A binder for this site on a VOC domain-containing protein from Bacillales has to cover a stretch of beta strands and loops where greasy side chains lie among polar groups and exposed backbone. The chemical problem is to bury the former without leaving the latter short of hydrogen-bond partners. All structures and binding effects described here come from computation, and none is an experimental finding.

Target sequence: MISKIGQIMVYVNDQDQAVKFWTEMVGFQVIAEENNGEMRWIEIAPTKEAETSIILHDKELVAKMSPGLHLGTPSLMFFTENFEALHSHLTSHNITVGEVVTMPSGRVFNFADYEENYFAVMEK

Starting binder sequence: QKKKKISKEEMMEEFFEQALQYLQQVVEKRGGDPDDEDDILEVLKDKMVQNMLEFMLHIFIQMYLSSQ

Structure prediction before any mutation:
């Protein structure tokens, strides 16, 4: 019986820039990192106690190792208790941020990372 | 405690209304005419806009299913 969704793979062209984006713009933490000089594995999450983490993989390397693997960004909806602060932070740093939409279930905006991968955030 | 029940037709109407409001907001922000159909169609080509519409649809589907 599965107990949780553990890891979600996100494939990026530049792992260093991706780590900077997720930590400095979004506020994630690096939970773990392994690097043997040829392959680098980076685990990020909002906190160390998060049940689900994102694994940042090098897109080119994975494409070579697994031809035909779908490397597209999954549709991720993040939740935040700091909606206004996050939106303001991203906007002030010239991150590509969409307009805020007020839904019956809460407010939502989307944003792009440095590689034009898109993510949504809902107020909770 | 009980969530409001909605029909499939009501859910789709709410989605299209919300989507139109969002699109008009984007058009206006870019200096266009929010009532101009061509300006609305132009912003629909934007990947950011398409991505937001996708998430809005997911939210409305969830609301519909949870009301059943």
């Amino acid at each position: 019986m599965i107990s949780k969704i553990g890891q979600i793979m996100v494939y990026v062209n530049d792992q260093d820039q991706a780590v900077k984006f997720w930590t400095e713009m979004v506020g994630f933490q690096v939970i773990a990192e392994e690097n043997n000089g040829e392959m680098r594995w980076i685990e990020i999450a909002p906190t160390k106690e998060a049940e689900t983490s994102i694994i940042l993989h090098d897109k080119e390397l994975v494409a070579k190792m697994s031809p035909g693997l779908h490397l597209g960004t999954p549709s991720l909806m993040f939740f935040t208790e700091n909606f206004e602060a996050l939106h303001s932070h991203l906007t002030s740093h010239n991150i590509t941020v969409g307009e805020v939409v007020t839904m019956p279930s809460g407010r939502v905006f989307n944003f792009a990372d440095y590689e034009e991968n898109y993510f949504a955030v809902m107020e909770k | 405690q009980k969530k409001k029940k909605i029909s499939k037709e009501e859910m789709m109407e709410e989605f299209f209304e919300q989507a139109l409001q969002y699109l008009q907001q984007v058009v206006e922000k870019r200096g266009g005419d929010p009532d101009d159909e061509d300006d609305i169609l132009e912003v629909l080509k934007d990947k950011m806009v398409q991505n937001m519409l996708e998430f809005m649809l997911h939210i409305f589907i969830q609301m519909y299913l949870s009301s059943q």

The binder is a 68-residue miniprotein that meets the target through helices 1 and 3. Every target residue named below is numbered 75 or above, so lower numbers always belong to the binder. Each mutant is compared with its parent, the best design up to that point.

The first mutant carries N51->H in helix 3, where the asparagine hydrogen-bonds to the target's N110 and rests against Y118. The change is predicted to be advantageous and is carried forward. Histidine keeps both contacts and extends to F119 and A120, although the binder's E54 loses its hydrogen bond to S75. The polar ring probably covers more surface while still satisfying N110.

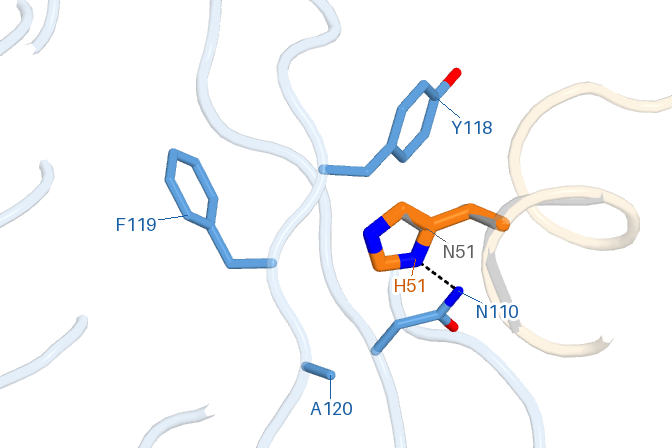
N51->H beside target N110, Y118, F119 and A120, with the old side chain gray, the new one orange and target residues blue. Here and below, any dashes link polar atoms that lie close in one sampled model; the text goes by what most predictions agree on, which may be fewer bonds.

M48->Y and M56->Y are made together in helix 3. M48 lies across the target's T96, V97, G98, N110, F111 and Y118, with a backbone hydrogen bond to N110, while M56 touches V101 and M103. Computed binding goes down sharply. Neither tyrosine can be placed reliably. Rigid rings may fit poorly where flexible methionines sat, but either change could be responsible.

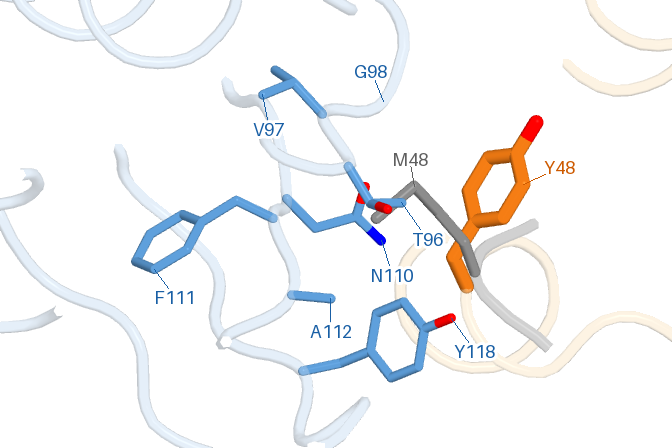
M48->Y with target T96, V97, G98, N110, F111, A112 and Y118.

M52->Y replaces a helix 3 methionine nestled against the target's V101, V108, F109 and N110. This mutant ranks far lower than the parent. Its bound geometry is uncertain, though a plausible reading is that the space suits a pliable nonpolar chain better than a bulky ring bearing a hydroxyl.

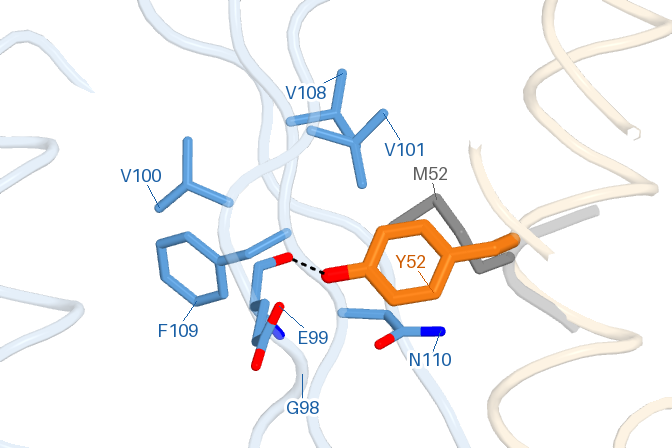
M52->Y amid target G98 to V101 and V108 to N110.

H51->S exchanges the histidine that bonds to the target's N110 and covers Y118, F119 and A120. The mutant is expected to be a weaker binder. No dependable pose emerges, but serine is presumably too short to serve both roles.

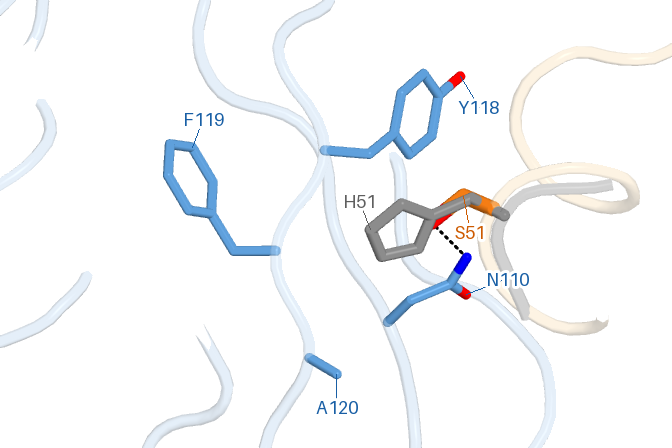
H51->S near target N110, Y118, F119 and A120.

Q18->H is paired with M52->T. In helix 1, Q18 hydrogen-bonds to the target's T102 backbone, while M52 contacts V101, V108, F109 and N110. The pair is predicted to be severely damaging. The model settles on no clear arrangement for either residue. Threonine may underfill the methionine's space and favors helices less, but the histidine could also contribute.

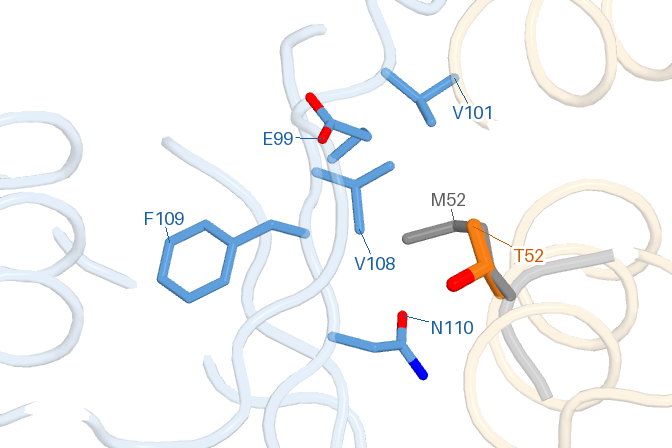
M52->T with target E99, V101, V108, F109 and N110.

F60->T and M63->E alter the far end of helix 3, where F60 leans on the target's M103 and M63 on P104. Computed binding goes up, and both changes enter the parent. T60 only grazes M103, whereas E63 lies against P104 and S105 and hydrogen-bonds to the S105 side chain and backbone. The binder's I59 also gains V108. A carboxylate plausibly suits this polar loop, although the two changes are not tested separately.

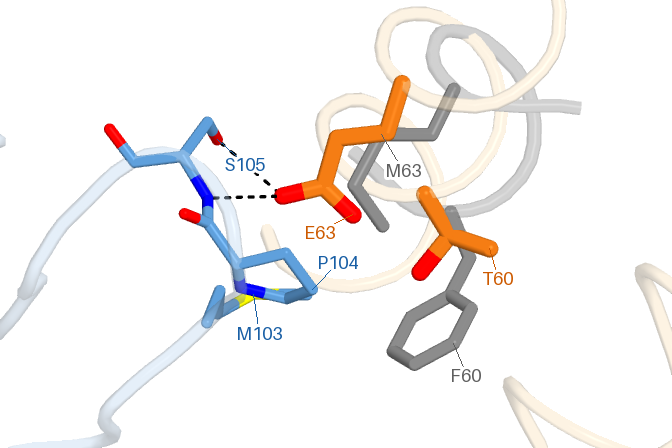
M63->E and F60->T beside target M103, P104 and S105.

Q25->K changes a helix 1 glutamine that rests on the target's E99. It is predicted to strengthen binding and is retained. Lysine preserves that contact, adding a salt bridge to E99 and a hydrogen bond to the V100 backbone. A long, positively charged chain appears well matched to this acidic edge.

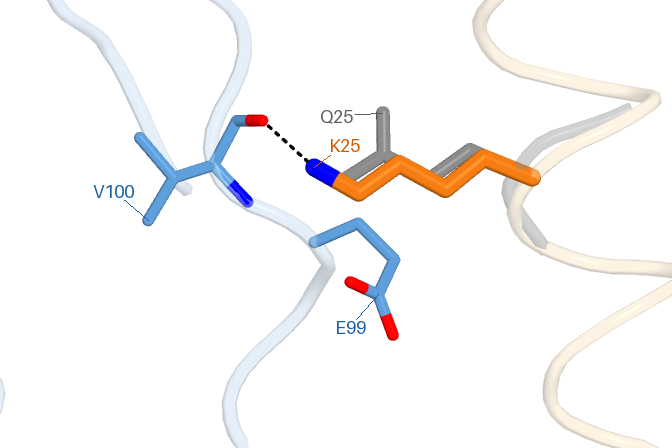
Q25->K next to target E99 and V100.

M48->I comes with E63->A. M48 occupies the target patch running from T96 to G98 and including F111 and Y118, and E63 bonds to S105. The mutant ranks lower. Isoleucine keeps most of the methionine's contacts but misses F111, and alanine makes no lasting contact, while the binder's M56 picks up M103. Shortening either side chain could account for the drop.

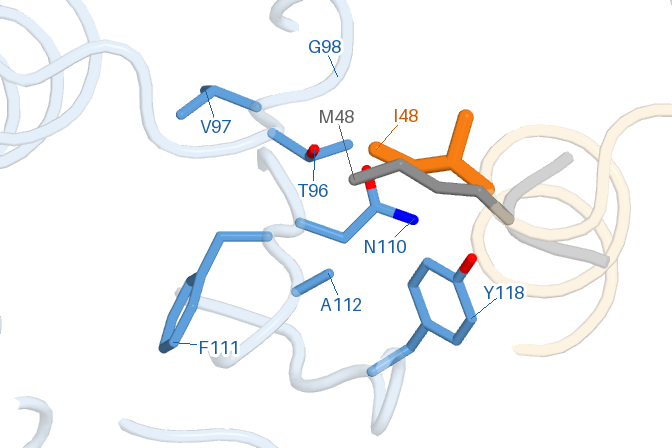
M48->I with target T96, V97, G98, N110, F111, A112 and Y118.

Y22->E and E63->P replace a helix 1 tyrosine lying on the target's E99 and V101 and the glutamate anchored at P104 and S105. The combination is predicted to weaken binding. E22 touches only V101, P63 disengages, and K25 stops resting on E99, although M48 gains A112 and M56 gains M103. Charge repulsion from E99, the lost S105 bonds and proline's disturbance of the helix are all possible causes.

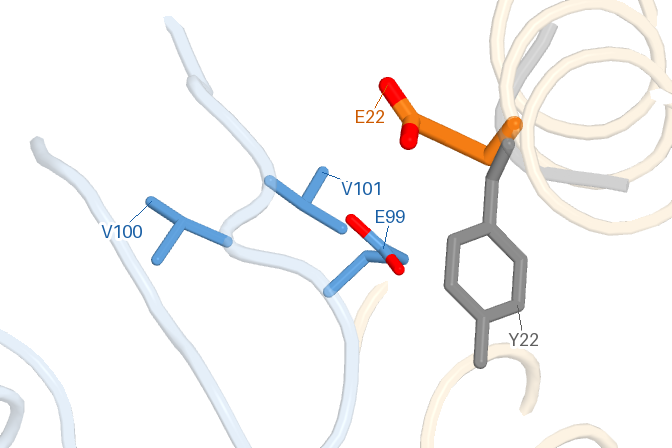
Y22->E near target E99, V100 and V101.

F55->V concerns a helix 3 ring that spans the target's S75, L76, M77 and A120. The change is predicted to be tolerated, with no clear gain, and the parent stands. Valine reaches only A120, while H51 settles against N110 and gives up a hydrogen bond to the Y118 backbone. The contacts do not explain why so much lost coverage costs so little.

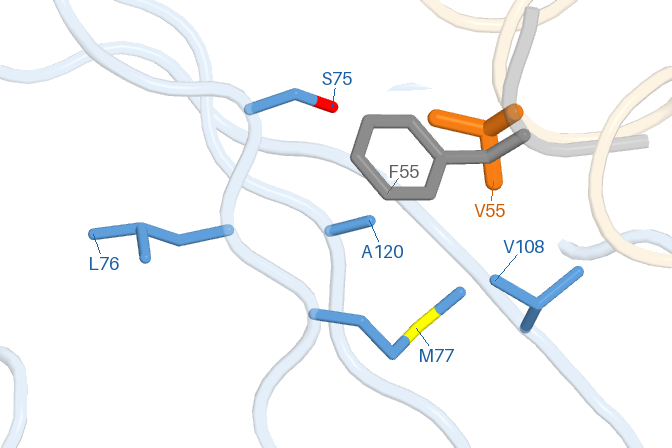
F55->V with target S75, L76, M77, V108 and A120.

E14->T falls at a helix 1 position with no persistent target contact. Computed binding is essentially unchanged, and the change is not adopted. Threonine likewise stays clear of the target, which probably explains the indifference.

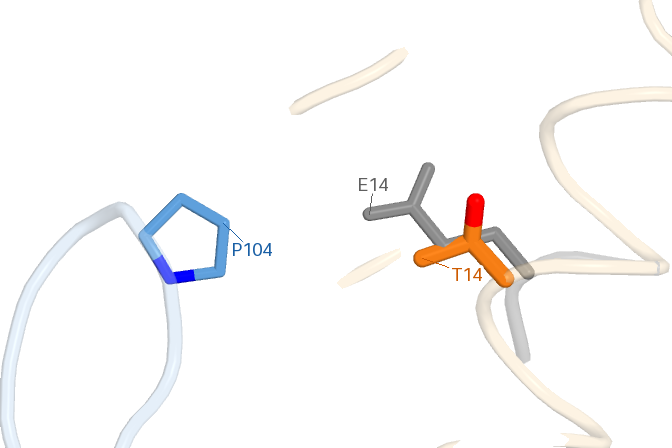
E14->T with target P104.

K29->Y is combined with M52->F. In helix 1, K29 forms a salt bridge with the target's E99, and M52 sits against V101, V108, F109 and N110. The mutant is expected to be a weaker binder. Y29 scarcely reaches E99, F52 keeps the methionine's partners, and the binder's K47 leaves Y118. Losing the charge pair may be the cost, though a ring at 52 may also fit less comfortably.

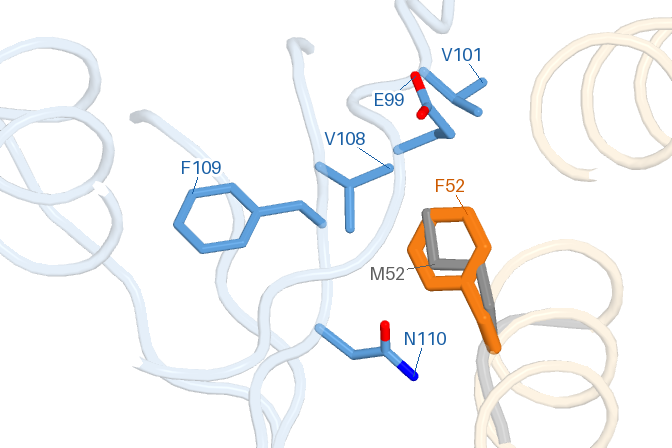
M52->F among target E99, V101, V108, F109 and N110.

K47->P and M56->I both lie in helix 3, where K47 contacts the target's Y118 and M56 contacts V101. This mutant ranks higher and becomes the parent. Proline stays against Y118, and isoleucine touches both V101 and M103. A branched hydrophobe may fill that spot more snugly, and proline can be accommodated near the start of a helix, but their separate contributions are unknown.

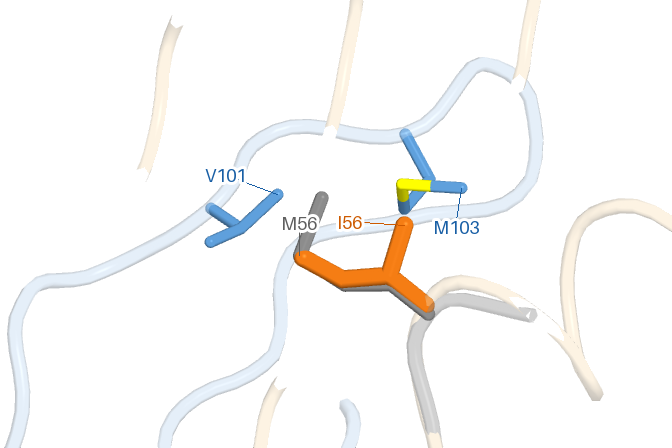
M56->I against target V101 and M103.

M48->Y now accompanies I56->V. In the parent, M48 covers the target's T96, V97, N110, F111 and Y118, and I56 bridges V101 and M103. Computed binding goes down steeply. Y48 loses V97 but adds hydrogen bonds to G98 and N110, V56 keeps both partners, and P47 leaves Y118. The contacts alone do not account for a drop this large. Both mutants containing Y48 fare very poorly, which suggests a bad fit for the ring, though neither isolates it.

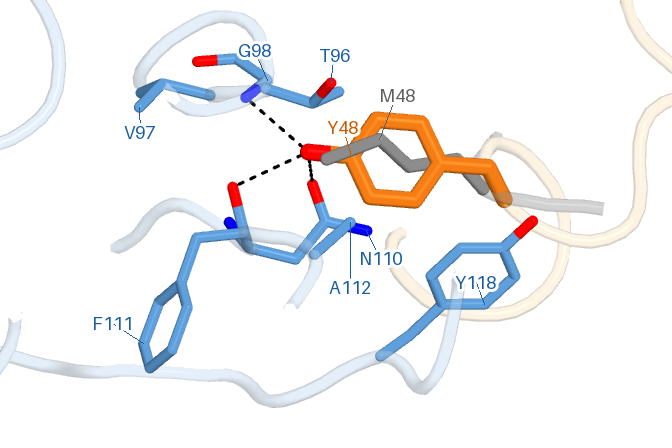
M48->Y with target T96, V97, G98, N110, F111, A112 and Y118.

E14->L is joined to F55->V, pairing a position that stays off the target with the ring covering S75, L76, M77 and A120. The pair is predicted to be damaging. L14 makes no stable contact and V55 retains only A120. H51 again trades its Y118 backbone bond for closer contact with N110, and this time E54 also loses its bond to S75. Since valine was tolerated earlier, the cost may come from the leucine or from the altered parent.

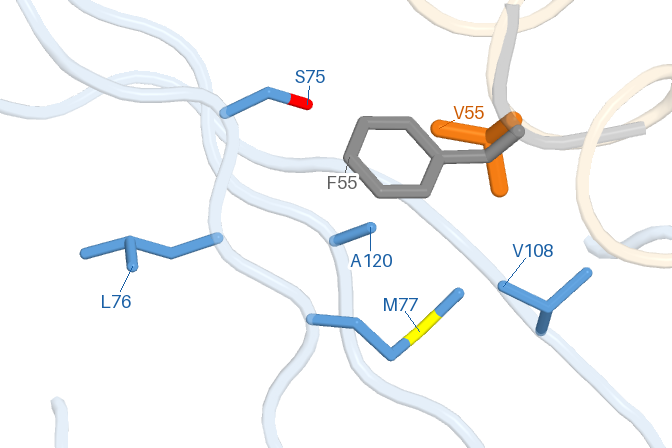
F55->V beside target S75, L76, M77, V108 and A120.

K25->L and E54->K replace the lysine that touches the target's E99 and bonds to the V100 backbone, and the helix 3 glutamate that bonds to S75. The mutant ranks about level with the parent, which is kept. L25 still rests on E99 without the backbone bond, K54 bonds to S75, and K29 loses its salt bridge. A serine hydroxyl can partner either charge. The polar contacts around E99 may be dispensable here, or K54 may offset their loss.

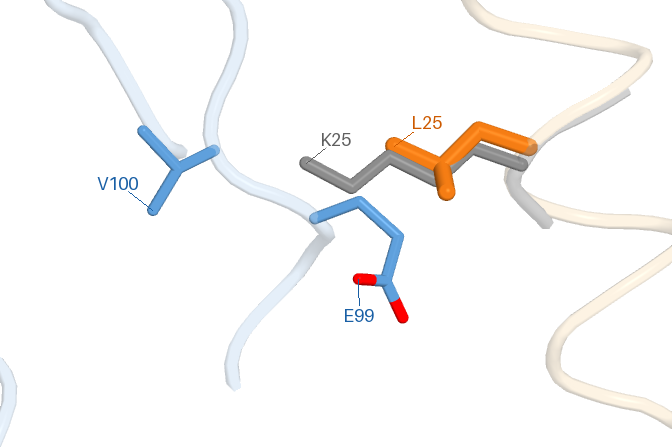
K25->L next to target E99 and V100.

K25->W is made with T60->L. K25 engages the target's E99 and V100 backbone, while T60 only brushes M103. These changes are predicted to weaken binding greatly. W25 lies on E99 without the V100 bond, and L60 makes firmer contact with M103. Leucine at 25 also lacked that bond, so tryptophan's bulk or a larger hydrophobe at 60 seems the likelier cause.

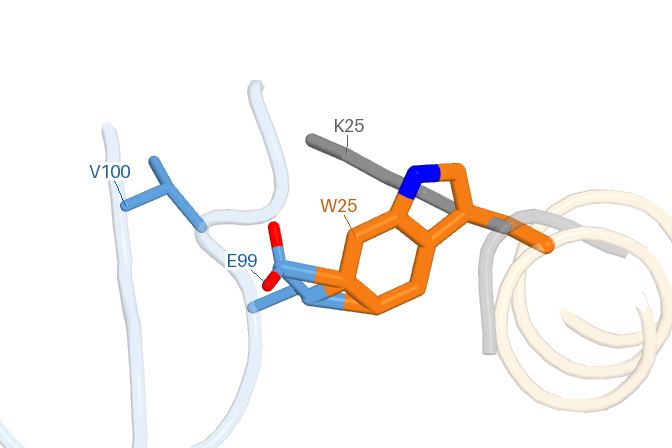
K25->W near target E99 and V100.

The best design overall carries Q25->K, K47->P, N51->H, M56->I, F60->T and M63->E. It ranks far higher than the start, and its interface is modelled with confidence.

Final binder sequence: QKKKKISKEEMMEEFFEQALQYLQKVVEKRGGDPDDEDDILEVLKDPMVQHMLEFILHITIQEYLSSQ

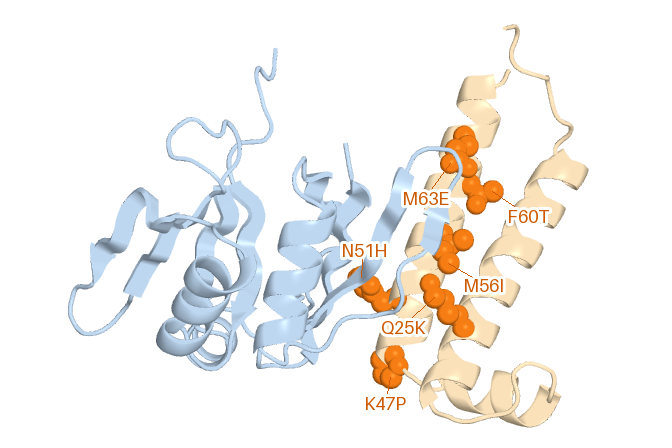
The final complex, with the target pale blue, the binder pale orange and side chains that differ from the start as orange spheres.

Against this target, the predictions favor a nonpolar center on helix 3 with polar contacts around it. The center uses flexible methionines at 48 and 52 against the strands around the target's N110, and isoleucines at 56 and 59 around M103. F55 covers S75 to M77, although valine can be tolerated there. Position 51 favors histidine, which both bonds to N110 and covers Y118 to A120. Proline at 47 and threonine at 60 are accepted, each having arrived with another change.

At the rim, the predictions favor glutamate at 63 for the target's S105 and lysines at 25 and 29 facing E99, with leucine a possible alternative at 25. Y22 lies over E99 and V101, and Q18 bonds to the T102 backbone. The changes to avoid most clearly are tyrosine at 52 and serine at 51. Evidence from paired changes also argues against tyrosine at 48, tryptophan at 25, an acid at 22 and removal of the hydrogen-bonding side chain at 63.